Designing a minibinder against a Campylobacter pirin family protein

The target was a pirin family protein from Campylobacter, or possibly one domain of it.

Target sequence: MRKIESVYAPHETHWVGNGFRVHNFIPSGFGLDMKRIDPFILLDYNAKMSVSPSDTARGVGAHPYRGFETVTIAYEGKVEHHDSFGGGGVIGTGDVQWMSAASGVLHKEFYESGFNKTGGDFCMVQLWVNLASEFKMSEPKYQAITNDKMGVYDLSDGGRIEVIAGEYKGVKGAARTYSPVHLMNAKLKSD

Starting binder: MEEELEELPMKGKKEIISVYKRGNLPVLVIAPLPDDDEDPEEFIRKVARKAKEVIEELEKKRKK

The two are predicted to dock like this:
Amino acid sequence: MRKIESVYAPHETHWVGNGFRVHNFIPSGFGLDMKRIDPFILLDYNAKMSVSPSDTARGVGAHPYRGFETVTIAYEGKVEHHDSFGGGGVIGTGDVQWMSAASGVLHKEFYESGFNKTGGDFCMVQLWVNLASEFKMSEPKYQAITNDKMGVYDLSDGGRIEVIAGEYKGVKGAARTYSPVHLMNAKLKSD
Amino acid sequence: MEEELEELPMKGKKEIISVYKRGNLPVLVIAPLPDDDEDPEEFIRKVARKAKEVIEELEKKRKK
């Protein structure tokens, strides 16, 4: 078995817009070699936090993305996405949003209005996956991957692997990808 | 004590990238992909154990 190469502790959090508080692991990890982890260009982790009720929208207003894909994984709470290519929707606990910005989109992302008004726990990951030059001018695409569409591999300890993209022991993920990536949530039981 | 382990094993060219969380203190783990004859579940659990060690050390530093 090969050795673990590096482990990166989180930097202090920072705000993205008025709704998301994240640890940035990619590219801000101390000593991180971006060539080693190609095609991943950003990883933000919004650790579980308690969100107060509000009538004021919280999130990030319209902004342009081009040449990569964004993957948003909602572990807790609800977020709502709208883009300039007709894509949009709500993801909640266990759901994944996979958006190929490719040739370019404007998009905005906010707490879903019901969640915003009630408050509750929020936990989310956002990952940016670079596209090879041959795909950067592809047509934008949006994939809503609800938890019930994911491939699931049951583990012997009662835990499970939820496959979002790629494959784990013959179980295929629901996402269509341009880049050769595997993405999964491993939910391990522990004593 | 129940422990929630969330891991994002992501396959790039030659690496696994994982975020392990316990409570609100995550870590990023980078390791080479396991060989074809290695058990991927055992590798995932090795990553999780290492991440747990690091998180426990960080939690000690946060207490003052």

Every structure and effect on binding described here was computed, so these are plausible guesses rather than measurements.

The first mutant carried Lys14Arg, in a binder loop where the lysine only grazed the target's Arg36. In the prediction, this seemed not to matter for binding. Arginine kept the positive charge and made equally marginal contact. The starting design remained the reference, the best design so far and the basis for the next mutant.

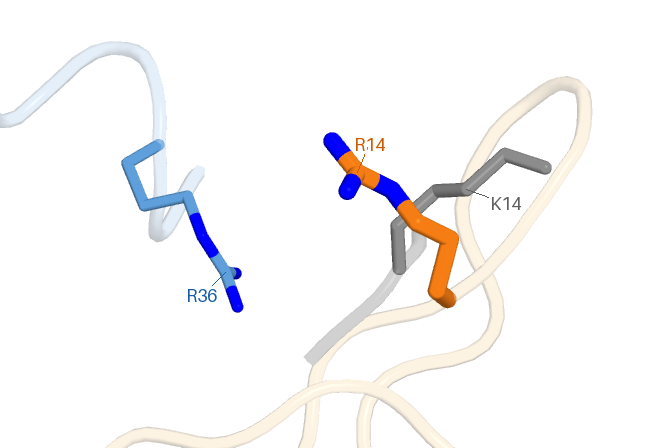
Lys14Arg beside the target's Arg36, with the old side chain in gray, the new one in orange and target residues in blue. Throughout, dashed lines are the polar contacts of just the one model drawn; the text goes by what most predictions agree on, which may be fewer bonds.

Next came Glu15Trp/Glu42Leu/Lys50Val. The binder's Glu15 formed a salt bridge with the target's Arg36, Glu42 had no steady partner, and Lys50 lay against the target's Ile4 and Val7. With these changes, the complex was predicted to form about as readily as before. Trp15 gave up the salt bridge but packed against the target's Arg36 and Ile37 and hydrogen-bonded to the Arg36 backbone. Leu42 found no partner, and Val50 kept only Ile4. Gains and losses may have cancelled, and the reference stayed.

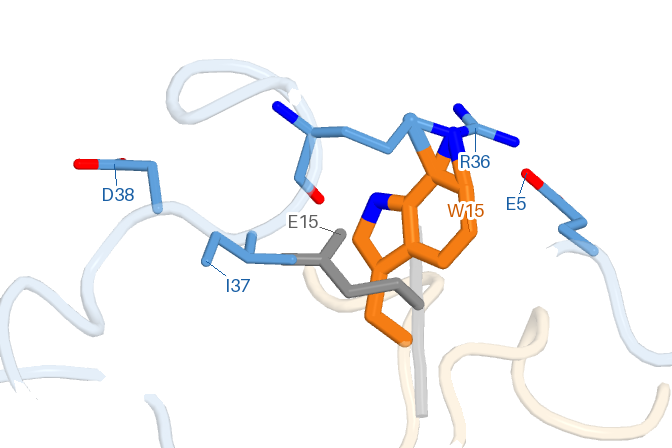
Glu15Trp with the target's Glu5, Arg36, Ile37 and Asp38.

Consider Lys21Arg/Ile30Asn. Lys21, on the binder's second strand, rested on the target's Tyr45. Ile30, on the third, paired its backbone with the target's Glu5 and Ser6 and packed against Tyr8. This mutant improved predicted binding and became the reference. Arg21 hydrogen-bonded to Tyr45 and also reached the target's Tyr75, while Asn30 kept the old contacts, touched the target's Leu32 and added a hydrogen bond to the Ser6 backbone. Arginine's flat tip suits aromatic rings, and asparagine's amide can satisfy exposed backbone groups, so either change could have helped.

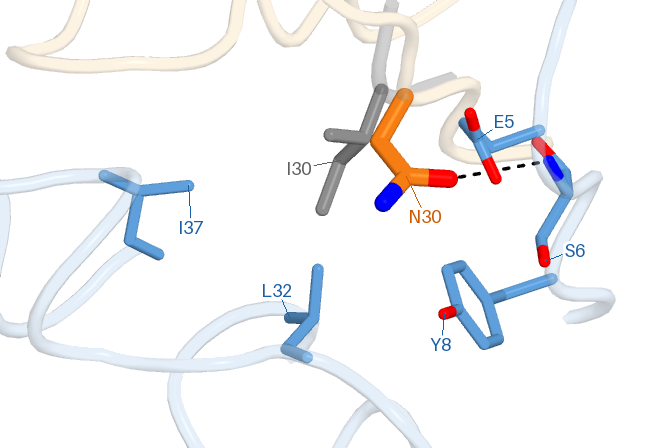
Ile30Asn with the target's Glu5, Ser6, Tyr8, Leu32 and Ile37.

Gly12Lys changed a binder loop residue that brushed the target's Arg36, Ile37, Asp38 and Phe40. It made for a worse binder in the model and was dropped. Lys12 had no steady contact, and backbone hydrogen bonds from the binder's N-terminal end to the target's Leu188 and Ser190 disappeared. Glycine can adopt conformations that other residues resist, and the loop may have needed that freedom.

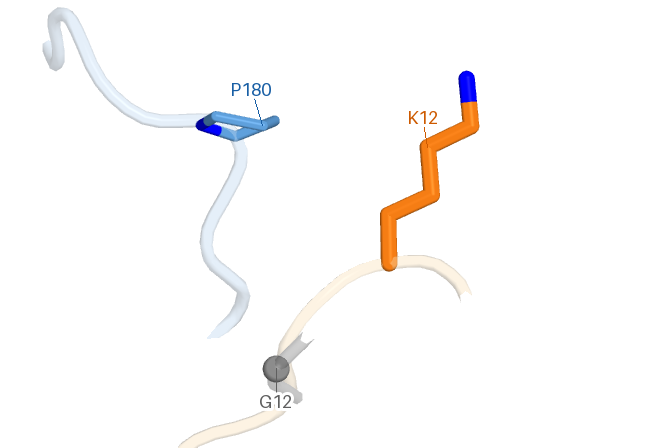
Gly12Lys near the target's Pro180, with the old binder laid onto the new pose.

In Val27Ile/Lys52Arg, the valine on the binder's third strand had touched the target's Val7 and Tyr8, while the helix lysine had no regular partner. With both changes in place, predicted binding was weaker than for the reference. Ile27 kept only Val7, and Arg52 hydrogen-bonded to the backbone of the target's Asp191. That new bond evidently did not rescue the pair, and neither change was kept.

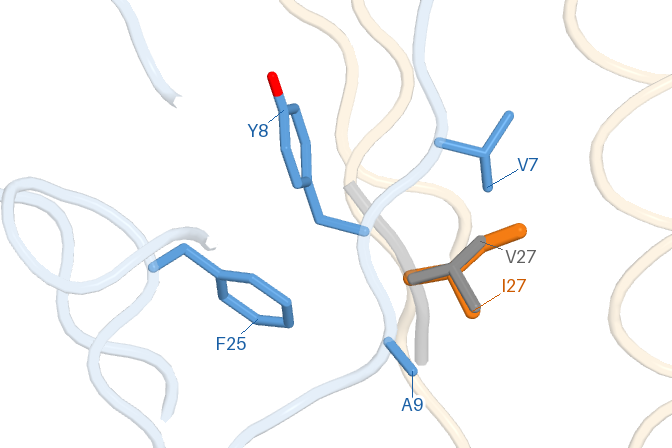
Val27Ile with the target's Val7, Tyr8, Ala9 and Phe25.

Lys14Glu returned to the binder's loop, where Lys14 now lay against the target's Arg36 and shared a backbone hydrogen bond with it. The change rendered the binder stickier in the prediction, and this mutant became the reference. Glu14 preserved both contacts and added a salt bridge to Arg36. Opposite charge is the likely explanation, which also fits the earlier finding that swapping one positive residue for another achieved nothing.

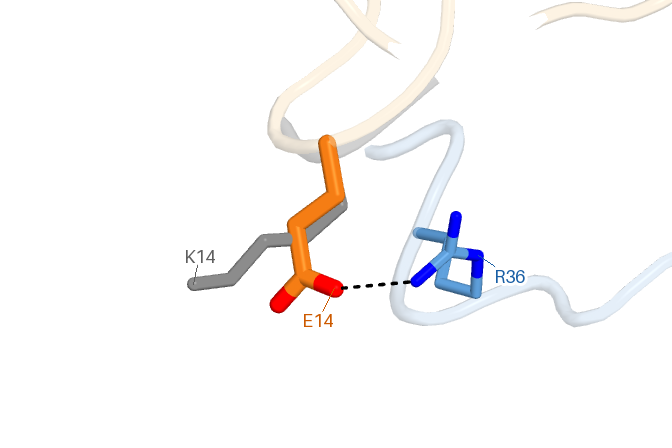
Lys14Glu beside the target's Arg36.

The next mutant was Glu2Leu/Pro26Val/Pro40Met. The binder's Glu2 had no steady contact, Pro26 nestled among the target's Pro10, His23, Phe25 and Tyr45, and Pro40 met the target's Tyr168 and Lys169. The combination seemed to hurt predicted binding badly and was discarded. The model could not place the binder with confidence, leaving no new contacts to interpret. Removing two prolines may have loosened the fold, but no single change could be blamed.

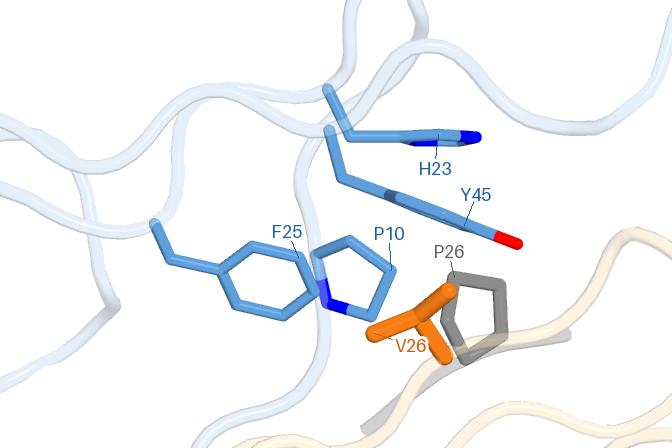
Pro26Val with the target's Pro10, His23, Phe25 and Tyr45.

Pro34Thr/Ile44Trp replaced a binder loop proline touching the target's Arg2 and a helix isoleucine touching its Ala186 and Leu188. The complex was expected to form less readily, so the reference stood. Thr34 scarcely reached Arg2. Trp44 kept the old partners and added the target's Ile161, Tyr168 and Met184, but binder contacts with the target's Pro10, Phe25 and Lys169 were lost elsewhere. The large ring may have shifted the fit, or the proline may have been missed.

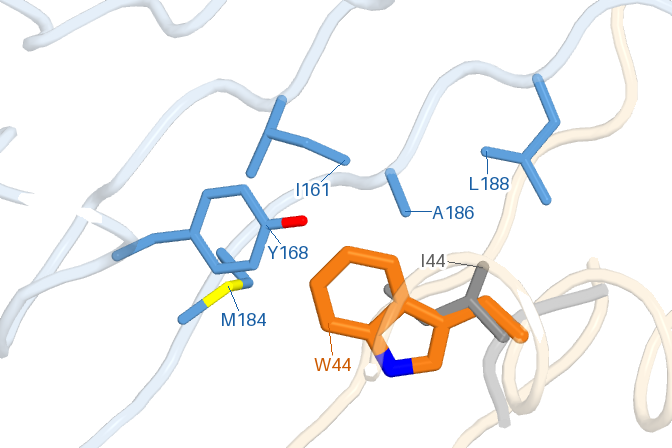
Ile44Trp with the target's Ile161, Tyr168, Met184, Ala186 and Leu188.

Then take Glu41Asp/Ile44Thr, both in the binder's helix. Glu41 had packed against the target's Leu155, and Ile44 against Ala186 and Leu188. This pair greatly worsened computed binding and was rejected. Asp41 traded Leu155 for a hydrogen bond to the target's Tyr168 and a salt bridge to Lys169, while Thr44 lost steady contact altogether. The new polar bonds probably could not replace nonpolar packing. Together with the tryptophan mutant, this suggested that position 44 suits a medium-sized hydrophobic residue, though neither mutant tested it alone.

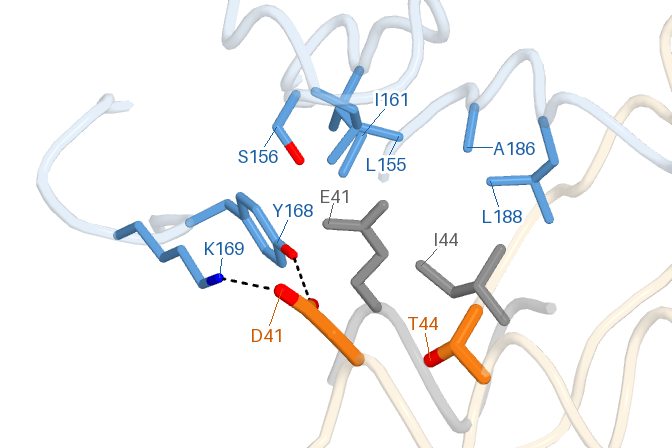
Glu41Asp/Ile44Thr with the target's Leu155, Tyr168, Lys169, Ala186 and Leu188.

Val27Ile was then tried by itself, with the binder's valine resting on the target's Val7. It made for a worse predicted binder and was again left behind. Ile27 still touched Val7, so its own contacts did not explain the result, although the binder's Val19 and Lys46 lost contacts elsewhere. The extra methyl group may have disturbed neighboring packing, and could have contributed to the earlier Val27Ile/Lys52Arg result.

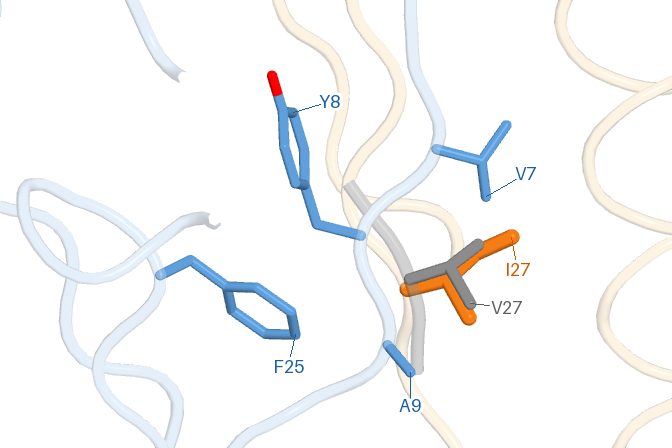
Val27Ile on its own, with the target's Val7, Tyr8, Ala9 and Phe25.

Pro9Val/Ile17Pro/Pro26Ala altered all three binder strands. Pro9 paired its backbone with the target's Met184 and touched both it and Ala186. Ile17 lay on the target's Ile37 and Phe40, and Pro26 on its Pro10, His23, Phe25 and Tyr45. With these changes, modelled binding was stronger, and all three entered the reference. Val9 retained the Met184 contacts, Pro17 met the target's Ile26 and Ile37, and Ala26 kept Phe25 and Tyr45. The binder's Met10 also reached Ile26, while Val27 and Leu28 shifted to the target's Ala9 and Leu32, respectively. The strands may have settled into a better fit, but the credit could not be divided.

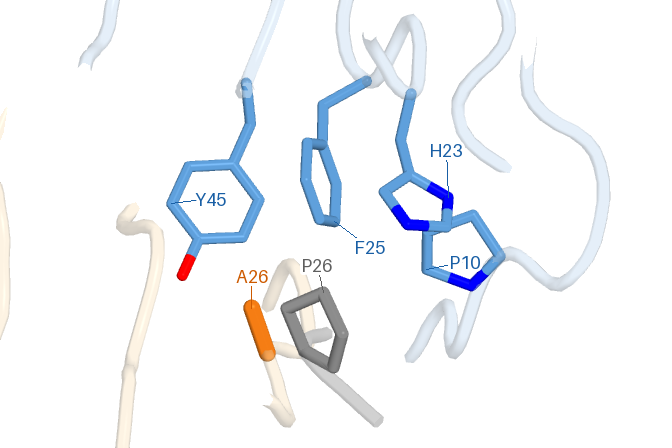
Pro26Ala with the target's Pro10, His23, Phe25 and Tyr45.

Glu7Arg/Arg22Lys/Asp35Thr followed. The binder's Glu7 packed against the target's Ala186 and paired with its backbone, while Arg22 and Asp35 only skimmed the target's Ser190 and Met1, respectively. The changes left the binder less sticky in the model and were not kept. Arg7 held the backbone bond but lost the packing, Lys22 had no steady partner, and Thr35 grazed the target's Arg2. These small differences offered no clear explanation.

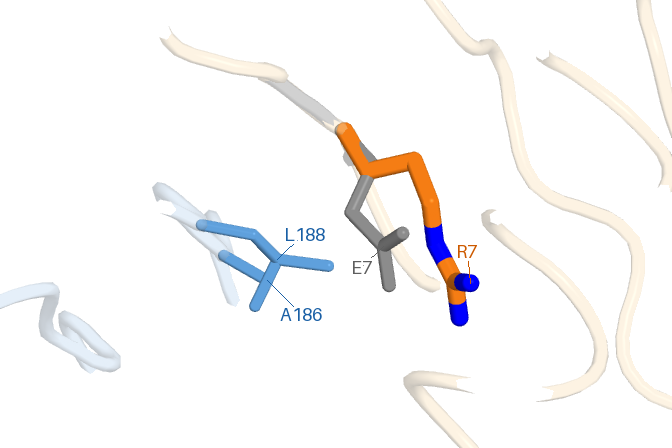
Glu7Arg with the target's Ala186 and Leu188.

In Glu6Phe/Val27Thr/Leu28Ala, the binder's Glu6 had touched the target's Lys187, and Val27 its Ala9. Leu28 had paired with the backbone of the target's Tyr8 and packed against Phe25 and Leu32. These changes appeared to hurt predicted binding severely, and the reference stayed. Phe6 moved to the target's Tyr75, Thr27 hydrogen-bonded to the Tyr8 backbone, and Ala28 kept its pairing and Phe25 but lost Leu32. Stripping hydrophobic surface from the third strand was a plausible cause, though Phe6 may have contributed.

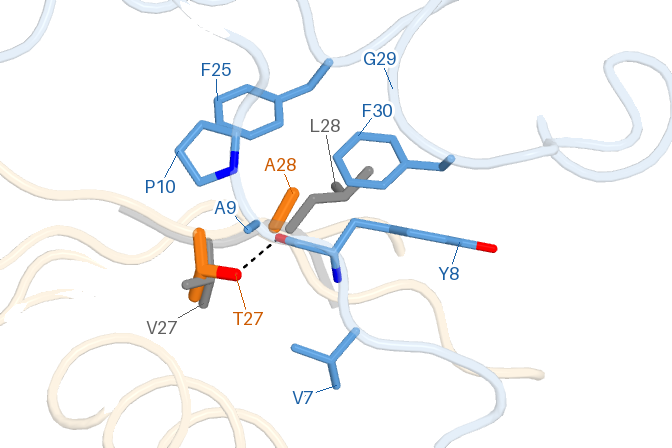
Val27Thr/Leu28Ala with the target's Val7, Tyr8, Ala9 and Phe25.

Ala26Leu/Leu28Asn changed the same binder strand, where Ala26 sat on the target's Phe25 and Tyr45, and Leu28 engaged its Tyr8, Phe25 and Leu32. The complex was predicted to form far less readily, and the pair was dropped. Leu26 kept only Phe25. Asn28 lost the backbone pairing and made just glancing contact with the target's Ser6 and Leu32. A polar amide probably suited this greasy patch poorly, and leucine, like valine earlier, may have been too bulky at position 26.

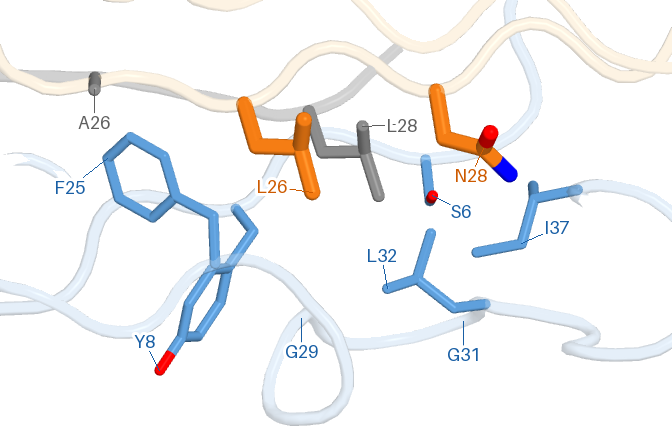
Ala26Leu/Leu28Asn with the target's Ser6, Tyr8, Phe25 and Leu32, the old binder laid onto the new pose.

Consider also Lys13Tyr/Glu15Phe/Asp39Leu. The binder's Lys13 made backbone hydrogen bonds with the target's Arg36 and Asp38. Glu15 made a backbone bond and a salt bridge with Arg36, though it sat near the target's like-charged Glu5, and Asp39 formed a salt bridge with the target's Lys169. This mutant worsened predicted binding and was set aside. Tyr13 packed against the target's Asp38, Pro39 and Pro180, Phe15 against Glu5 and Arg36, and Leu39 against Tyr168. However, both salt bridges vanished, as did the backbone bonds from binder positions 13 to 15 to Arg36. Since tryptophan at 15 had been tolerated earlier, the combined loss seemed likelier to matter than that one charge.

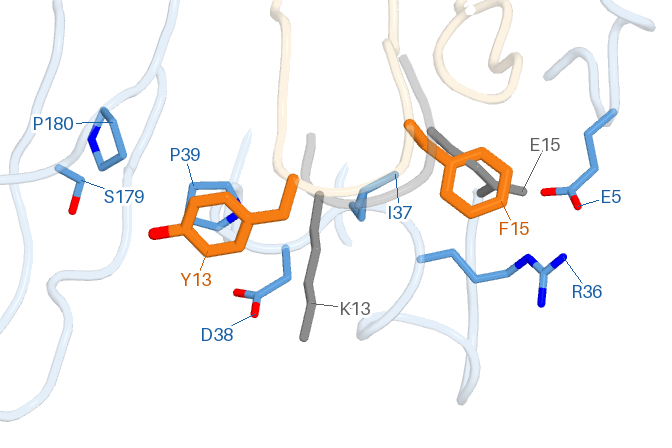
Lys13Tyr/Glu15Phe with the target's Glu5, Arg36, Asp38, Pro39 and Pro180.

The best design overall carried Pro9Val/Lys14Glu/Ile17Pro/Lys21Arg/Pro26Ala/Ile30Asn. It was predicted to bind far better than the starting design, with a confidently modelled interface.

Final binder: MEEELEELVMKGKEEIPSVYRRGNLAVLVNAPLPDDDEDPEEFIRKVARKAKEVIEELEKKRKK

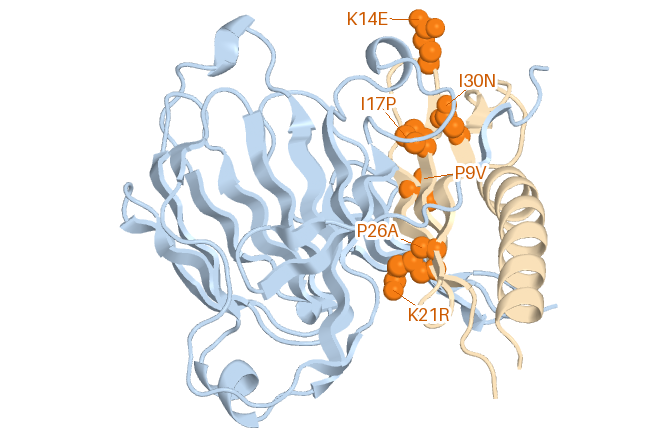
The final complex, with the target in pale blue, the binder in pale orange and side chains that differ from the start as orange spheres.

The predictions favored a binder that paired its backbone with two stretches of the target, Glu5 to Tyr8 and His182 to Leu188, and covered the nonpolar surface nearby. Hydrophobic residues at binder positions 8, 10, 19 and 28 provided that cover, with Leu28 on the target's Phe25 and Leu32. The favored design had a small residue at 26, valine at 27, and a medium-sized hydrophobic residue at 44 against the target's Tyr168, Met184 and Leu188.

Among polar contacts, the clearest predicted preference was for an acidic residue at binder position 14, facing the target's Arg36. Arginine at 21 by the target's tyrosines and asparagine at 30 by its backbone were favored as a pair. The predictions argued against lysine in place of the binder's Gly12 and isoleucine at 27. More tentatively, because those changes came in groups, they discouraged bulk at 26, small or polar residues at 28 and 44, tryptophan at 44, and trading away several bonds to the target's Arg36 and Lys169 for extra packing.